Mutations in a nanobody designed against Thermotoga maritima glucokinase

The target was glucokinase (glk) from Thermotoga maritima.

Target sequence: MPKLKLIGVDLGGTTFSVGLVSEDGKILKKVTRDTLVENGKEDVIRRIAETILEVSDGEEAPYVGIGSPGSIDRENGIVRFSPNFPDWHNVPLTDELAKRTGKKVFLENDANAFVLGEKWFGAGRGHDHIVALTLGTGIGGGVVTHGYLLTGRDGIGAELGHVVVEPNGPMCNCGTRGCLEAVASATAIRRFLREGYKKYHSSLVYKLAGSPEKADAKHLFDAARQGDRFALMIRDRVVDALARAVAGYIHIFNPEIVIIGGGISRAGEILFGPLREKVVDYIMPSFVGTYEVVASPLVEDAGILGAASIIKERIGG

Starting nanobody, numbered sequentially rather than by an antibody scheme: EVQLVESGGGLVQPGGSLRLSCAASGFTFSWYDMYWVRQAPGKGLEWVSEISWDSGYTKYPDSVKGRFTISRDNAKNTLYLQMNSLRPEDTAVYYCARESYDESSGEYTFDYRGQGTLVTVSS

Every structure described here was predicted, and every statement about binding was computed from those models rather than measured.

1. The first design carried W31G/Y32W/G106M/E107Y and ranked as poorly as the starting nanobody, which remained the parent. In CDR1 the mutations removed one large aromatic side chain and enlarged its neighbour, while in CDR3 they replaced a glycine and an acid with bulkier, more hydrophobic residues. Neither nanobody could be placed on the target with confidence, so there were no reliable contacts to compare.

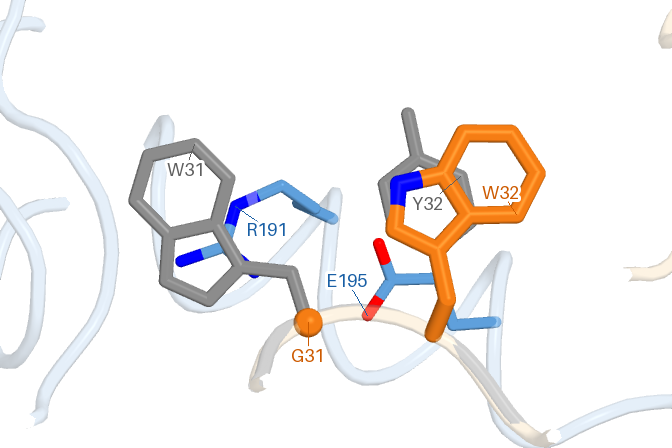
W31G and Y32W near target R191 and E195, with the old binder laid onto the new pose, old side chains in gray, new ones in orange and target residues in blue. The close-ups each come from a single predicted structure, whose polar contacts are dashed; the description keeps to bonds found in a majority of the models.

2. With W31E/Y101R/E107Q, the ranking stayed just as low and the parent was kept. Two aromatic residues, one in CDR1 and one in CDR3, became charged, and a CDR3 acid became a neutral amide. The binding arrangement was again uncertain, and the result said little about what any one of these positions required.

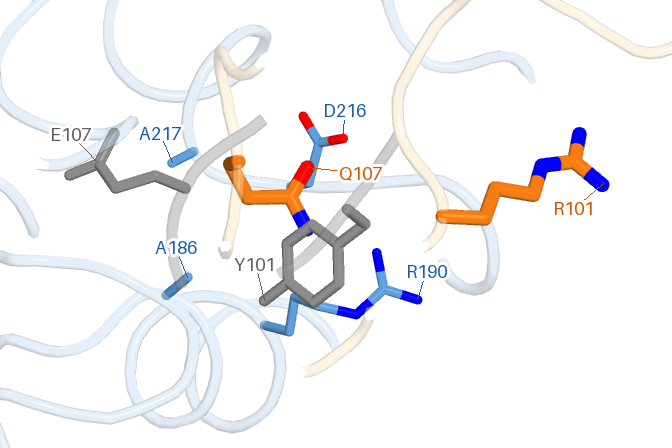
E107Q and Y101R with target A186, R190, D216 and A217, the old binder superimposed on the new pose.

3. Predicted binding was far stronger after S30R/W53I/Y57E/S100Y, and this design became the parent. A credible complex emerged where there had been none. In CDR2, binder I53 rested against M233 on a target helix, a pairing of two nonpolar side chains, while E57 only grazed target K199. Binder R30 in CDR1 lay near the similarly charged target K278, and Y100 in CDR3 made no consistent contact. A smaller aliphatic residue may have fitted beside M233 more readily than tryptophan had, but with four simultaneous mutations the gain could not be assigned to one.

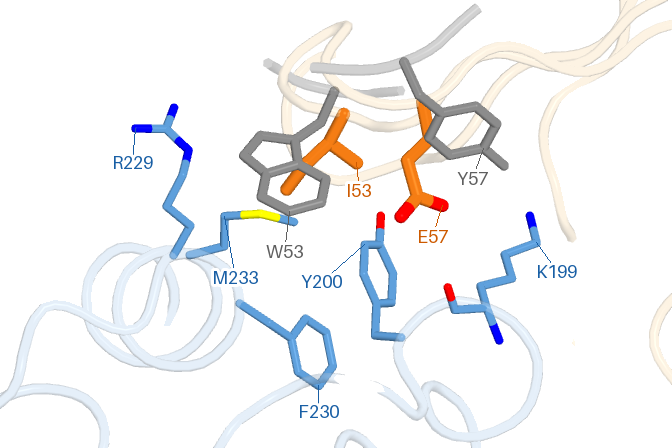
W53I and Y57E with target K199, Y200, R229, F230 and M233.

4. T28I/E57Y/Y100D ranked higher than its parent, and all three mutations were carried forward. In CDR1, threonine 28 had only brushed the target loop residues E166 and P167, whereas isoleucine packed against both. The restored tyrosine at 57 likewise turned a marginal contact with target K199 into packing. Both changes made chemical sense, because a proline ring and the methylene groups of glutamate and lysine offer nonpolar surface. Position 100 still had no stable partner. Elsewhere, binder R30 gained a salt bridge to target D240, although it also approached target R244, and binder R98 came near target R177. The new packing and ion pair presumably outweighed these two encounters between positive charges.

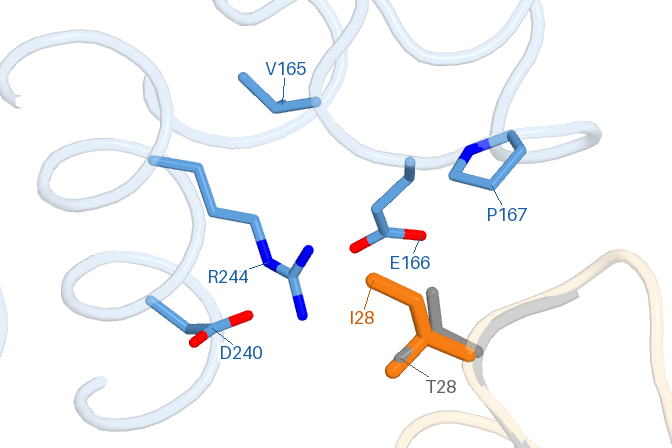
T28I with target V165, E166, P167, D240 and R244.

5. The pair I53T/K59E left predicted binding about the same, and the parent stood. The smaller, more polar threonine kept only a light touch on target M233, where isoleucine had packed. Residue 59 in CDR2 had no lasting contact as either lysine or glutamate. A salt bridge appeared between binder D100 and target R177 and may have offset the reduced packing, although the two effects were not separated.

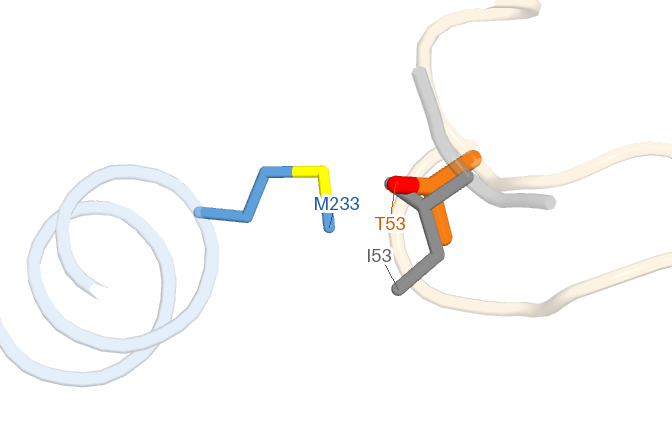
I53T with target M233.

6. K59E/Y112H ranked roughly level with the parent and was not adopted. Tyrosine 112 in CDR3 had lain just within reach of target R177, and histidine gave up that contact. The reversed charge at 59 again found no partner. The simplest reading was that neither original side chain contributed much to the modelled interface.

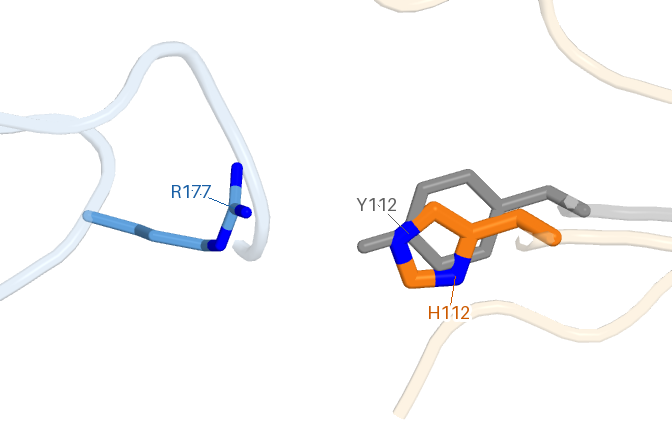
Y112H with target R177.

7. Y57H/K59E made no appreciable difference to the ranking, so the parent was retained. The packing of binder Y57 against target K199 gave way to a glancing contact between histidine and target Y200, while position 59 stayed disengaged. In CDR3, binder E107 gained a salt bridge to target K198 as binder E103 lost one to target R194. One ion pair may have substituted for the other, and the tyrosine at 57 appeared replaceable in this setting.

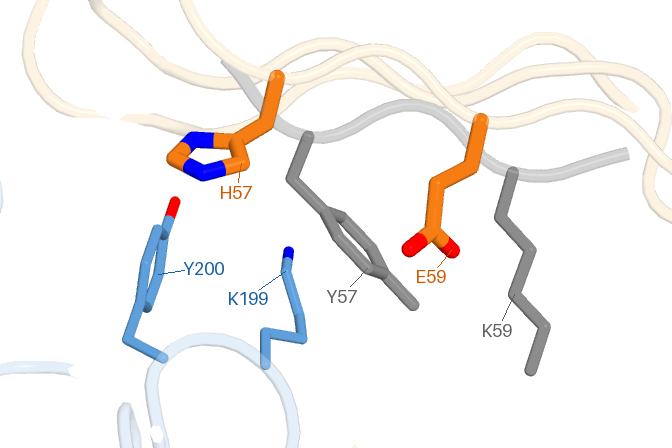
Y57H and K59E with target K199 and Y200.

8. Predicted binding was weaker with I28T/K59Y/P61A, and the design was set aside. Returning to threonine at 28 loosened the packing against target E166 and P167. The new Y59 just reached target K199, and framework position 61 had no regular contact before or after. Binder Y57 gained packing against target Y200, but the salt bridge from binder E103 to target R194 was lost. Since that bridge had also disappeared in design 7 without a net penalty, and isoleucine at 28 had accompanied the gain in design 4, the loss of isoleucine was a plausible cause. The other two mutations could not be excluded.

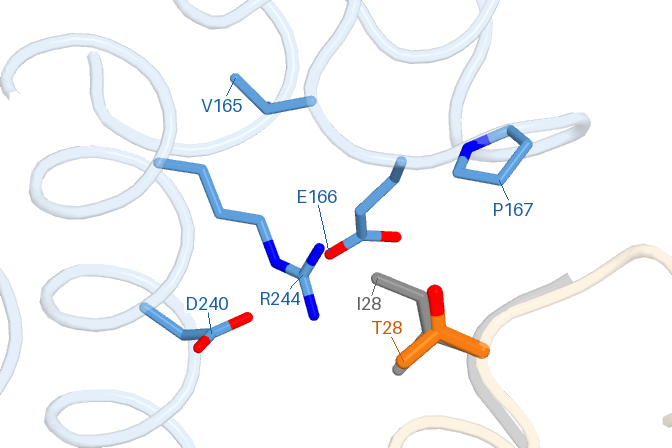
I28T with target V165, E166, P167, D240 and R244.

9. The combination I28V/I53L/K59E ranked lower, leaving the parent in place. Valine, one carbon smaller than isoleucine, still packed against target E166 but no longer against P167. Leucine at 53 maintained the contact with target M233, and E59 had no steady partner. K59E had already appeared in three designs of unchanged rank, which pointed toward the two aliphatic substitutions. Together with design 8, the result suggested that position 28 needed enough nonpolar bulk to cover the proline, although the different branching of leucine at 53 might also have mattered.

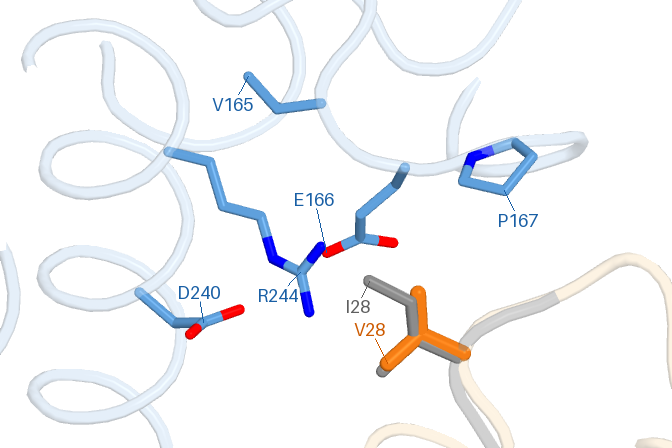
I28V with target V165, E166, P167, D240 and R244.

10. I53M/S105T/Y112V gave slightly stronger predicted binding and became the new parent. Methionine packed against target M233, as isoleucine had. In CDR3, position 105 made no persistent contact in either form, and valine at 112 dropped the tyrosine's faint contact with target R177. Binder E103 also ceased to pack against target R191. The longer, more flexible methionine may have adapted better to the surface around M233, but the contacts themselves did not explain the small gain, and no mutation was tested alone.

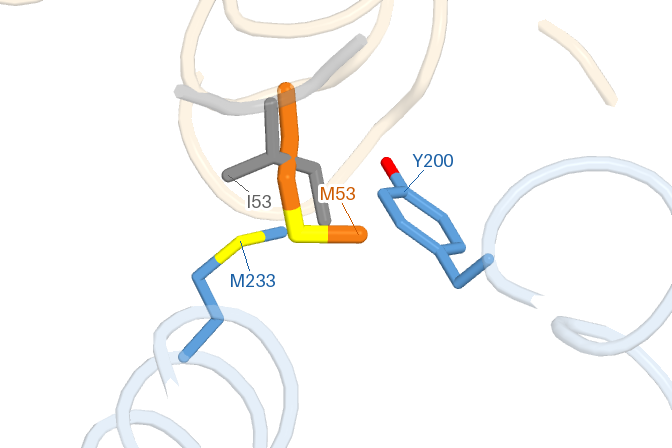
I53M with target Y200 and M233.

11. The single mutation E99N ranked lower than the parent and was not kept. Glutamate 99 in CDR3 had formed a salt bridge with target K199, which the shorter, uncharged asparagine scarcely reached. The effects extended across all three binder loops: Y32 lost its hydrogen bond to target R237, Y57 lost its packing against K199, and E103 moved close to another acid, target E195. Here the decline belonged to one mutation. The wider losses suggested that the salt bridge helped to position the nanobody as well as supplying an attraction of its own.

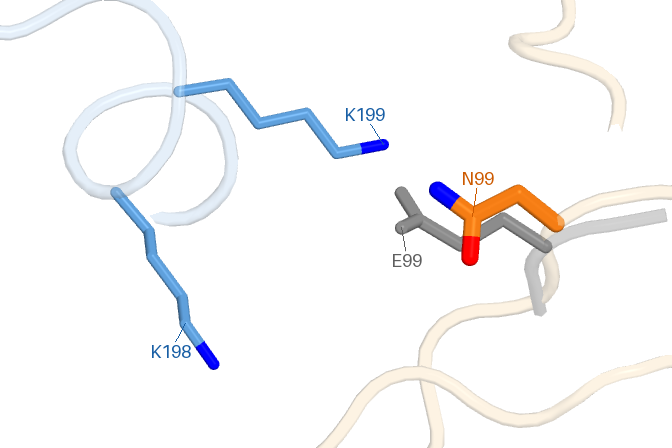
E99N with target K198 and K199.

12. After K59E/T105S/V112H, predicted binding was essentially unchanged, and so was the choice of parent. None of the three positions engaged the target consistently before or after mutation. Binder E103 regained its packing against target R191, and binder R30 was no longer close to the positive charge of target R244, but these apparently favorable shifts did not lift the ranking. The tolerance of serine at 105 suggested that threonine there had contributed little to design 10.

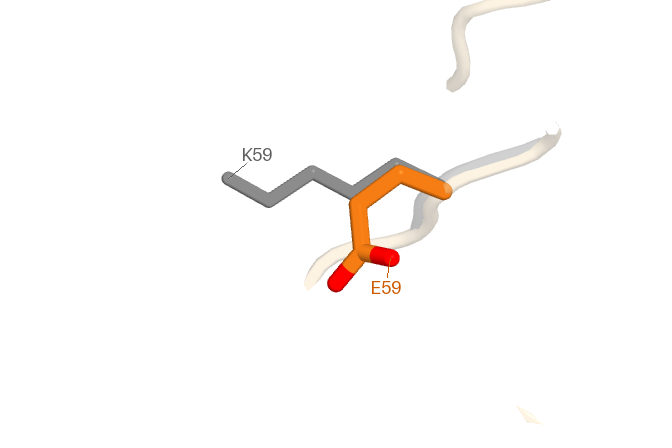
K59E, with no target residue near enough to be drawn.

13. M53T/T105S/V112Y weakened predicted binding, and the parent was kept. Threonine still packed against target M233, tyrosine 112 recovered its slight contact with target R177, and residue 105 remained uninvolved, so no lost contact accounted for the decline. Changes at 105 and 112 had been tolerated in designs 6 and 12, making the smaller nonpolar surface at 53 the likelier cause. Threonine had, however, roughly matched isoleucine in design 5, where an extra salt bridge formed. The evidence therefore supported only a tentative preference for methionine.

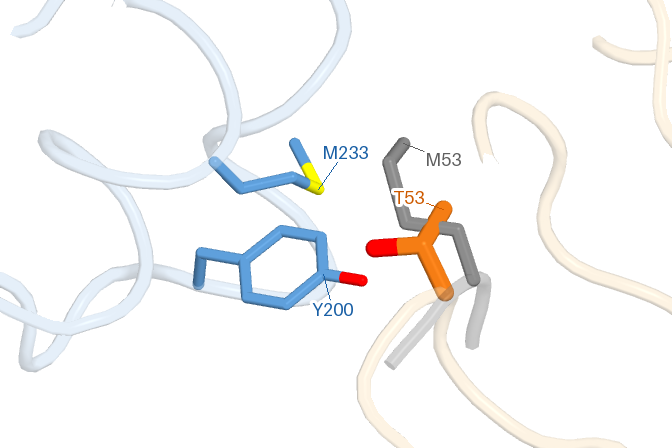
M53T with target Y200 and M233.

14. The design bearing D33Y/Y35S/R98Q ranked far lower and was discarded. In the parent, D33 of CDR1 had formed a salt bridge with target K199, and Y35 had lightly touched the same lysine. R98 in CDR3 had donated a hydrogen bond to the backbone of target N168, despite lying near the positive target R177. After mutation, the nanobody no longer had a dependable position on the target. Replacing a small acid beside K199 with a bulky aromatic ring could have cost both charge pairing and fit, but the changes at 35 and 98 might have contributed as much.

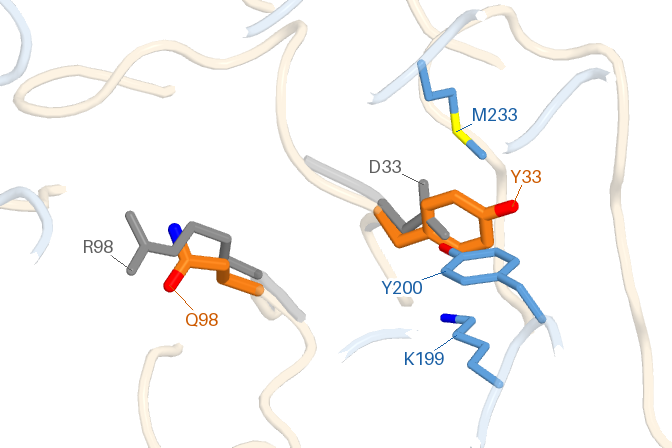
D33Y and R98Q with target K199, Y200 and M233, the old binder superimposed on the new pose.

The best design overall was design 10, which differed from the starting nanobody by T28I/S30R/W53M/S100D/S105T/Y112V. It ranked far higher than the start, and its interface was predicted with moderate confidence.

Final sequence: EVQLVESGGGLVQPGGSLRLSCAASGFIFRWYDMYWVRQAPGKGLEWVSEISMDSGYTKYPDSVKGRFTISRDNAKNTLYLQMNSLRPEDTAVYYCAREDYDESTGEYTFDVRGQGTLVTVSS

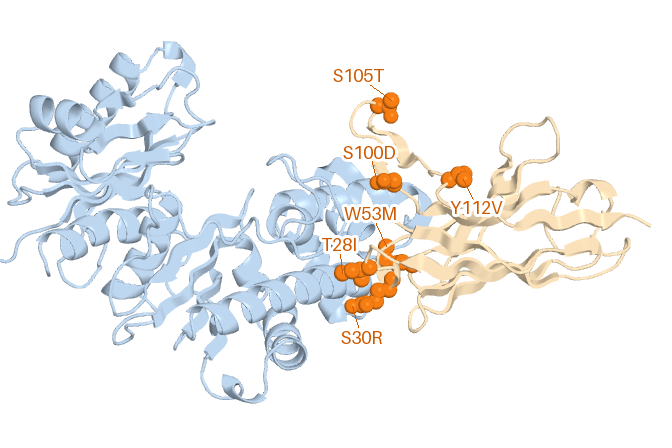
The whole final complex, with the target in pale blue, the binder in pale orange and the side chains that differ from the start as orange spheres.

The predictions favored a binder that surrounded target K199 with acidic side chains. Binder D33, E50 and E99 all formed salt bridges to this lysine, while Y57 lay against it. The case for an acid was clearest at 99, where a single mutation isolated the effect. The models also favored nonpolar side chains at two patches: isoleucine at 28 against target E166 and P167, and methionine or isoleucine at 53 against target M233, with a small and uncertain edge for methionine.

Other contacts in the final model were never tested individually. Binder R30 and D54 formed salt bridges with target D240 and R229, respectively. Binder W31 packed along target D236, R237 and D240, and binder Y32 hydrogen-bonded to R237. Binder S52 lay against target Y200, the tyrosines at 101 and 108 covered target E195, and binder V2, G26 and R98 met target N168.

The predictions argued against shortening and neutralizing E99, against replacing D33, Y35 and R98 together and, less directly, against smaller side chains at 28. Positions 59, 105 and 112 made little contact and accepted several substitutions, so they appeared the safest places to vary a binder that kept its acids around K199 and its packing against P167 and M233.